# Refining a minibinder against a DUF2383 domain-containing protein

The target is a DUF2383 domain-containing protein from Pseudomonadota, and the starting design is a helical minibinder of 77 residues. Structures and mutation effects alike come from computation, with none measured by experiment.

Target sequence: MANYTNTADTATTEDVVEVLNDLLENSRDGEYGFRACAEEVDSPQLKQVFQSRSAECAKAAGEVVQLIQRFGGSPDKGGTATGAMHRGWVHVKGTVGANSALSMLEECERGEDAAVARYRKALKEDLPADVRAVIQQQSEGAKRNHDQIKRLRDEMRGKSK

Starting design: GEAERAEFRRRLREAHDIYVGILRLAGEDEPVREAERILAESRSDEEFLERLLRAVDAMSPNMPEVLRRAREALRAQ

Backbone model:
Amino acid sequence: MANYTNTADTATTEDVVEVLNDLLENSRDGEYGFRACAEEVDSPQLKQVFQSRSAECAKAAGEVVQLIQRFGGSPDKGGTATGAMHRGWVHVKGTVGANSALSMLEECERGEDAAVARYRKALKEDLPADVRAVIQQQSEGAKRNHDQIKRLRDEMRGKSK
Amino acid sequence: GEAERAEFRRRLREAHDIYVGILRLAGEDEPVREAERILAESRSDEEFLERLLRAVDAMSPNMPEVLRRAREALRAQ
Repeated sequence: MANYTNTADTATTEDVVEVLNDLLENSRDGEYGFRACAEEVDSPQLKQVFQSRSAECAKAAGEVVQLIQRFGGSPDKGGTATGAMHRGWVHVKGTVGANSALSMLEECERGEDAAVARYRKALKEDLPADVRAVIQQQSEGAKRNHDQIKRLRDEMRGKSK
Repeated sequence: GEAERAEFRRRLREAHDIYVGILRLAGEDEPVREAERILAESRSDEEFLERLLRAVDAMSPNMPEVLRRAREALRAQ
């Protein structure tokens, strides 16, 4: 019966954990990327937006870690080196004068576009219903974040005219 | 002043070093060579800034993938 078919459960568990670790990386990229943009942008209003989005990404990462652990997997480490690398890149942009509100919004929009695509890919996988519900909710949040960032970028582009 | 010019130069060199470091981790050999030429050939801090800014702007659309590859290289250690 079902308790003898561990091979099928094991293969499904490995697939679910792999998807979850990809999304963990996705969430940490967002957390570190938005934090770095908040540190460098020259707009107090955008700093708060980026800080809020960073906190949302951190929360999503924590939710994914709990799911991985529930499936007996090991969460991949989001390294301090990864965060330092994102901060370094944004610092480079700031130093050369590419830290305007528009430039930082373009940087964030590119990252969010990639994040949304990764959620869409994950949701095509065969996921347990409770896992799917969490990931669907996170995906909807990422889409809202992307649309907000894109709208702000487009408004800023209109001001540049 | 001289102190402000020295600090500006230091920050530009720091930014250049960080930029090259990321590109090397990602295996972006031609952008590395370009950044090294910018350092070697620029005759003023203003020229160095202008050329580095153009290189950074040109790389910006690719940087999500570059940062992903650099991160993968760090994990392979």

The binder lays its first and third helices against a mostly helical site. From helix 1, A15, I18, Y19 and I22 cover a stretch of the target running from M85 to T95. On helix 3, L49, L52, L53 and V56 gather around the target's V96, while M63 and L67 meet its W89. Further along, binder R71 forms salt bridges with target E25 and D29. Each step mutates the best design so far, called the template, and is compared with it.

1. According to the prediction, the V56->I variant binds no differently from the template. The larger helix 3 side chain still rests on the target's W89 and V96 and now reaches V92. That extra contact brings no clear benefit, so valine stays.

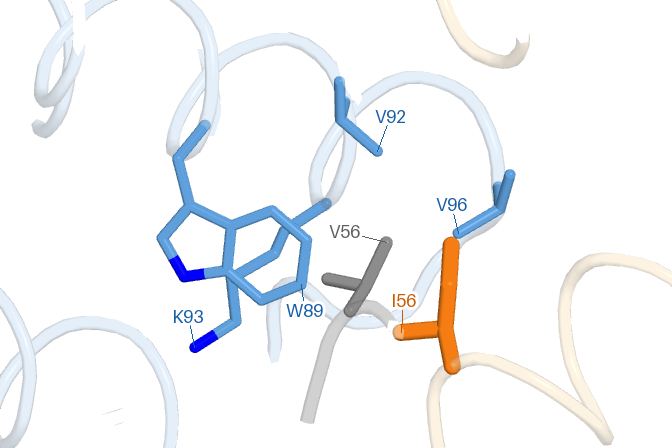
V56->I near target W89, V92, K93 and V96, with the old side chain in gray, the new one in orange and target residues in blue. Throughout, dashed lines are the polar contacts of just the one model drawn; the text follows the consensus of the predictions, so the two can differ.

2. For L53->R, the predicted call is enhanced binding. Arginine keeps leucine's packing against target V96 and A98 and adds a hydrogen bond to the V96 backbone. Nearby, binder D57 and S60 gain polar contacts with target K93. A long stem with a charged tip seems to suit this edge of the hydrophobic patch, and R53 enters the template.

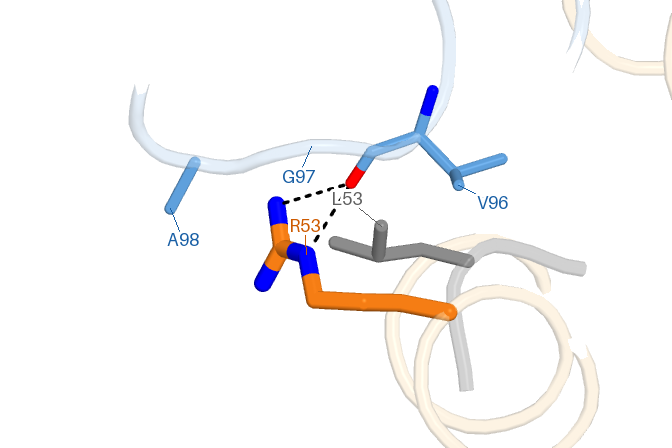
L53->R beside target V96, G97 and A98.

3. With the template as the baseline, Y19->W + L67->F + E72->R raises predicted affinity. On helix 1, W19 covers target W89 and V92 as tyrosine did. On helix 3, F67 retains target M85 and W89 and adds H86, while position 72 has no lasting target contact before or after. Larger rings may fill the surface around the target's tryptophan better, but no mutation is tested alone. All three are carried forward.

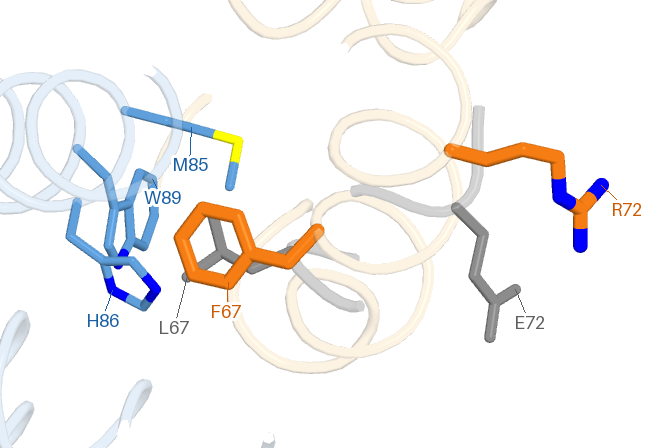
L67->F and E72->R, with target M85, H86 and W89.

4. The R53->M variant is predicted to bind worse than the template. Methionine still lies against target V96 but cannot donate a hydrogen bond to its backbone. Like the original leucine, it is uncharged, which suggests that packing alone falls short here. R53 stays.

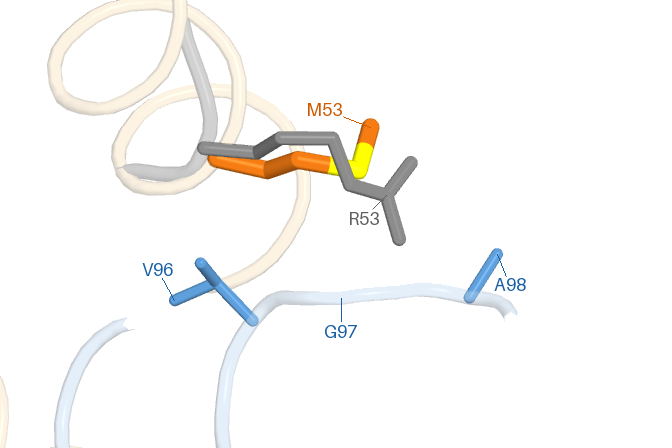
R53->M beside target V96, G97 and A98.

5. The prediction for R71->N is stronger binding. Arginine's salt bridges with target E25 and D29 give way to hydrogen bonds with the same residues. Binder P64 also gains contact with target A114, and L74 with target T82. The shorter side chain may let helix 3 settle more snugly while still satisfying the acidic pair. N71 joins the template.

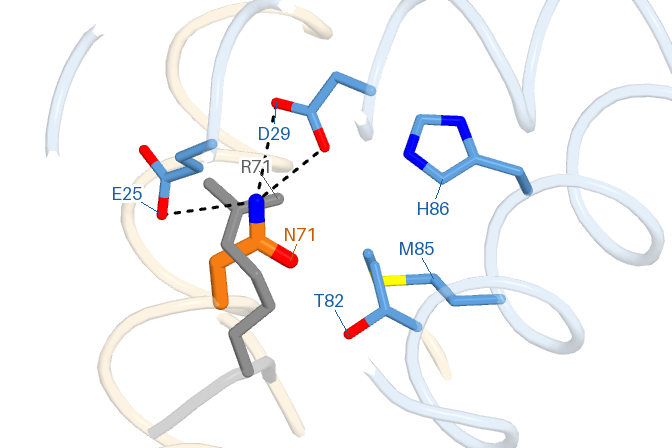
R71->N among target E25, D29, T82, M85 and H86.

6. Against the template, R68->P lowers predicted affinity sharply. Arginine lies along target R118 despite their like charges, whereas proline only grazes target E25. Binder N71 also loses its hold on E25. Proline lacks a backbone NH and may distort helix 3, on top of the lost packing. The mutation is dropped.

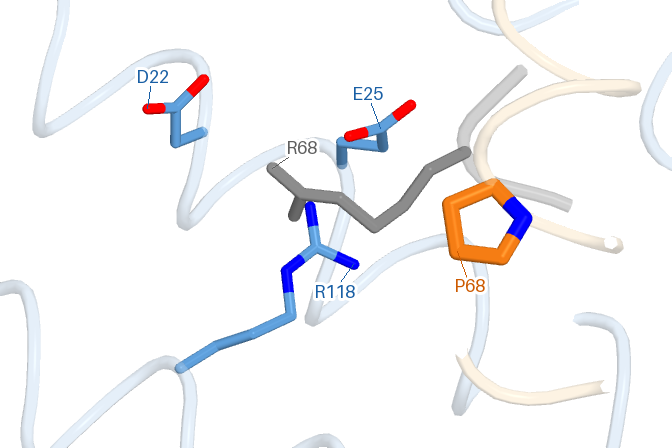
R68->P, with target D22, E25 and R118.

7. In the model, the R75->H variant binds more weakly than the template. R75, near the end of helix 3, forms a salt bridge with target E25 and rests against D76. Histidine keeps no stable contact, probably being too short and too weakly charged for this acidic patch. Binder R68 picks up a salt bridge to E25, but N71 loses touch with that residue. R75 is retained.

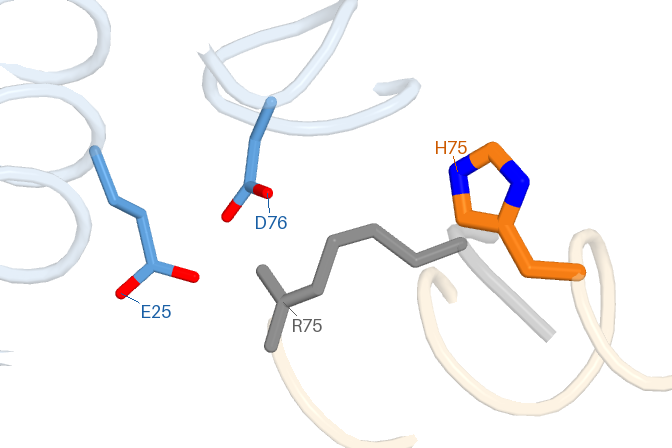
R75->H near target E25 and D76.

8. For L52->I + A70->G + L74->I, the computed verdict is improved binding. Within helix 3, I52 keeps leucine's contact with target V96, and G70 largely gives up alanine's contact with target M85. Position 74 shifts from target A81 and T82 to G78 and A81, and binder N71 gains a hydrogen bond to T82. The helix may fit more closely, though the credit cannot be divided. All three mutations pass into the template.

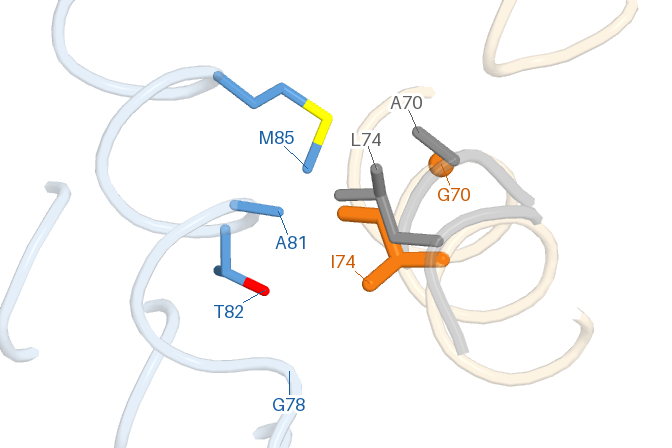
L74->I and A70->G, with target G78, A81, T82 and M85.

9. Relative to the template, R68->D greatly lowers expected affinity. An acid might seem a natural partner for target R118, yet aspartate finds no steady contact and arginine's packing is lost. Hydrogen bonds from binder S60 to target R110 and from N71 to target D29 also disappear. Together with the proline result, this suggests that reach matters more here than avoiding like charges. R68 stays.

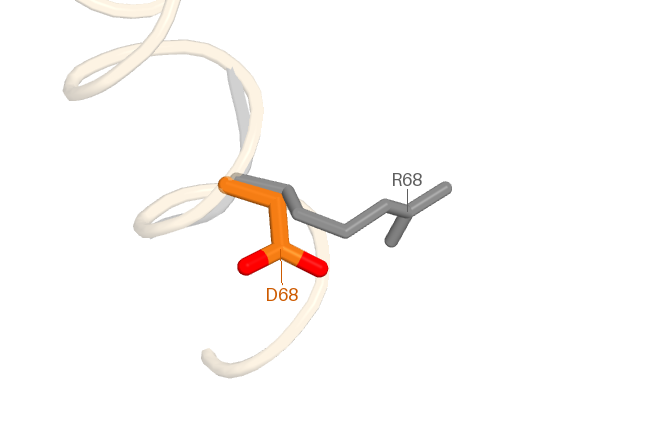
R68->D, with the old binder laid onto the new pose and no target residue close enough to draw.

10. According to the prediction, the L12->T variant binds far worse than the template. Both side chains merely brush target T95, so the contacts do not explain the loss. Leucine may support helix 1 or the binder's core better than a small, beta-branched residue can. It is kept.

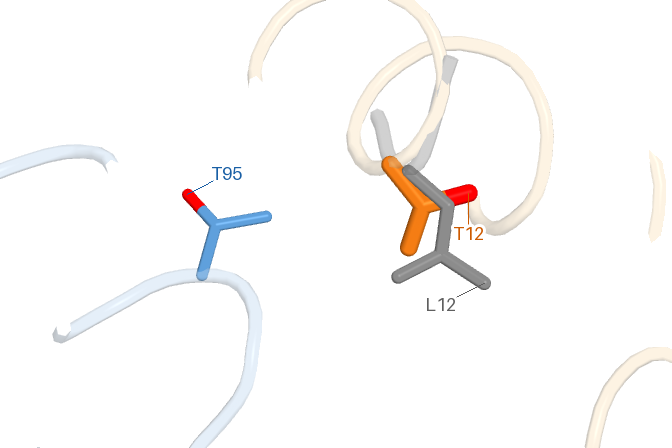
L12->T near target T95, with the old binder laid onto the new pose.

11. The predicted call on L25->F is reduced binding. This helix 1 position only skims target M85 with either side chain. Elsewhere, binder P64 leaves target R110 while V56 and S60 gain contacts, a mixed picture that offers no clear cause. L25 remains.

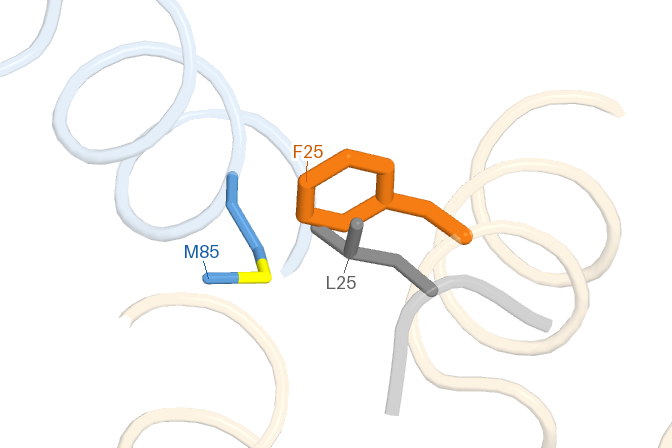
L25->F near target M85.

12. With the template as the baseline, L12->I + E14->T + G70->R lowers modelled affinity steeply. I12 is as distant from target T95 as leucine was, T14 loses glutamate's hydrogen bond to target H91, and R70 presses against target M85. Binder A15 and I74 lose contact with target V92 and A81, respectively. Any of the mutations could contribute, and none is kept.

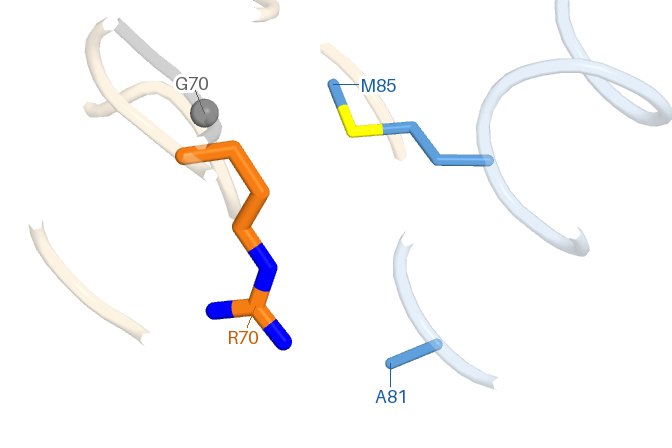
G70->R, with target A81 and M85.

13. On its own, G70->R is predicted to bind worse than the template. Arginine again adds packing on target M85, and again binder A15 and I74 come away from target V92 and A81. Its bulk may prop the surfaces apart. The loss is smaller than in step 12, implying that L12->I, E14->T or both add harm there. G70 stays.

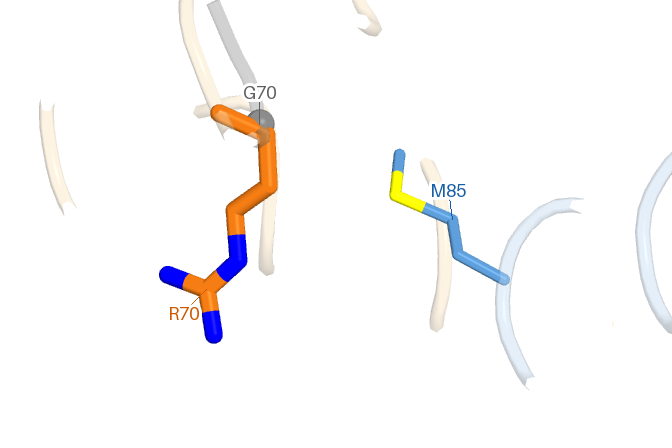
G70->R next to target M85.

14. For R11->L + I52->Y + R53->Q, the prediction is much weaker binding. In the template, R11 on helix 1 is at the fringe of target T95, while I52 and R53 both hold target V96. The variant cannot be placed reliably on the target, so its contacts are unknown and no single mutation can be blamed. The template is unchanged.

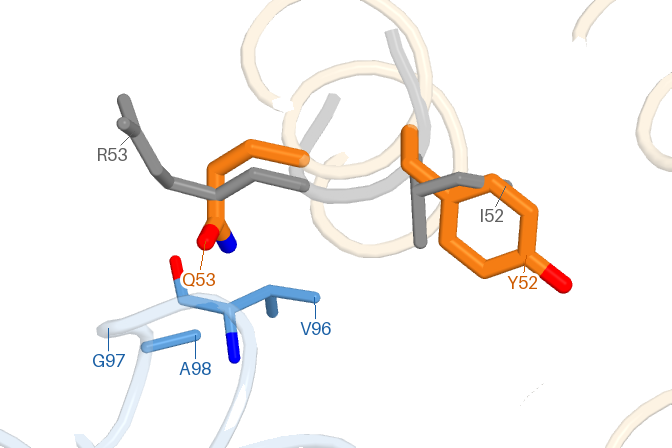
R53->Q and I52->Y near target V96, G97 and A98, with the variant laid onto the earlier design's pose.

15. Compared with the template, I22->W + P64->F + R68->D reduces predicted affinity drastically. The original I22 nestles against target M85, G88 and W89, P64 against R110 and A114, and R68 against R118. Again, no trustworthy arrangement of the complex emerges. R68->D is already costly alone, so the effect of the large rings remains open. All three are discarded.

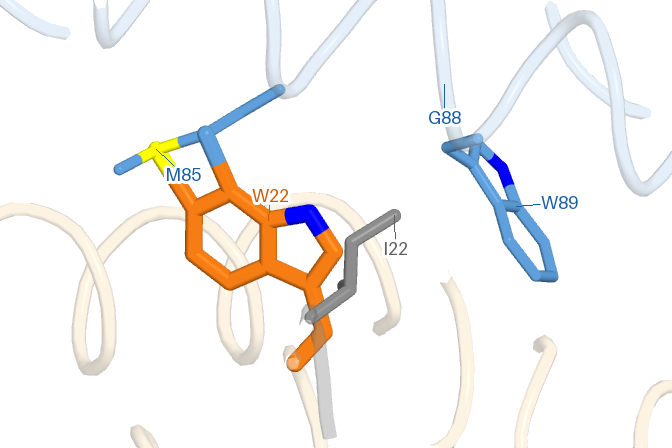
I22->W, with target M85, G88 and W89.

16. According to the prediction, the R53->K variant binds about as well as the template. Lysine lies against target V96 without arginine's backbone hydrogen bond, and other contacts shift in both directions. Since lysine holds level where leucine and methionine fall short, positive charge may matter more than that particular bond. R53 stays.

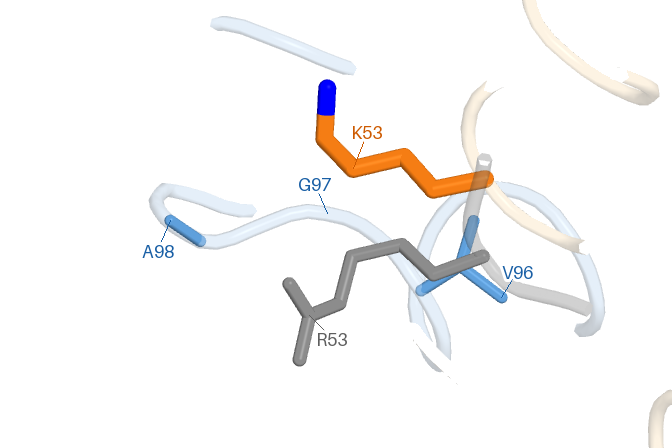
R53->K beside target V96, G97 and A98.

The best design overall is the template from step 8, carrying Y19->W + L52->I + L53->R + L67->F + A70->G + R71->N + E72->R + L74->I. Its interface is modelled with confidence, and it is predicted to bind far better than the starting design.

Final design: GEAERAEFRRRLREAHDIWVGILRLAGEDEPVREAERILAESRSDEEFLERIRRAVDAMSPNMPEVFRRGNRAIRAQ

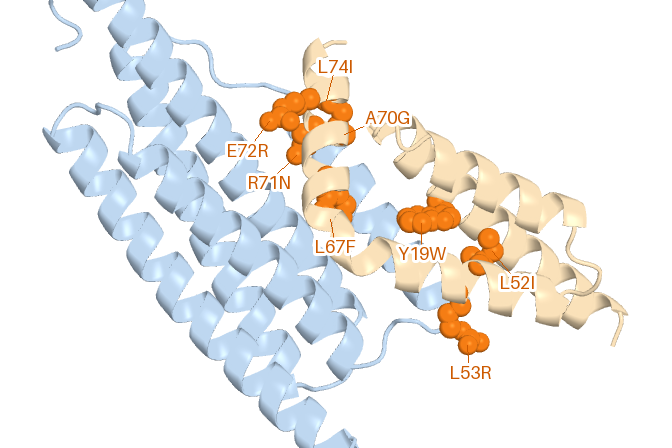
The whole final complex, with the target in pale blue, the binder in pale orange and side chains that differ from the start as orange spheres.

For this target, the predictions favor hydrophobic cover over its M85, W89, V92 and V96. The binder supplies this through A15, I18, W19 and I22 on helix 1 and L49, I52, V56, M63 and F67 on helix 3, although the aromatic pair at 19 and 67 is supported only as part of a group.

Around that center, the predictions favor arginine or lysine at binder position 53, a long arginine at 68 beside target R118, a compact hydrogen-bonding asparagine at 71, and arginine at 75 facing the target's acidic residues, with D22 as its final salt-bridge partner. Position 70 appears best kept small, and the leucines at 12 and 25 are worth preserving despite their faint contacts. The changes to avoid are a purely hydrophobic side chain at 53, proline or aspartate at 68, histidine at 75, threonine at 12, and added bulk at 25 or 70.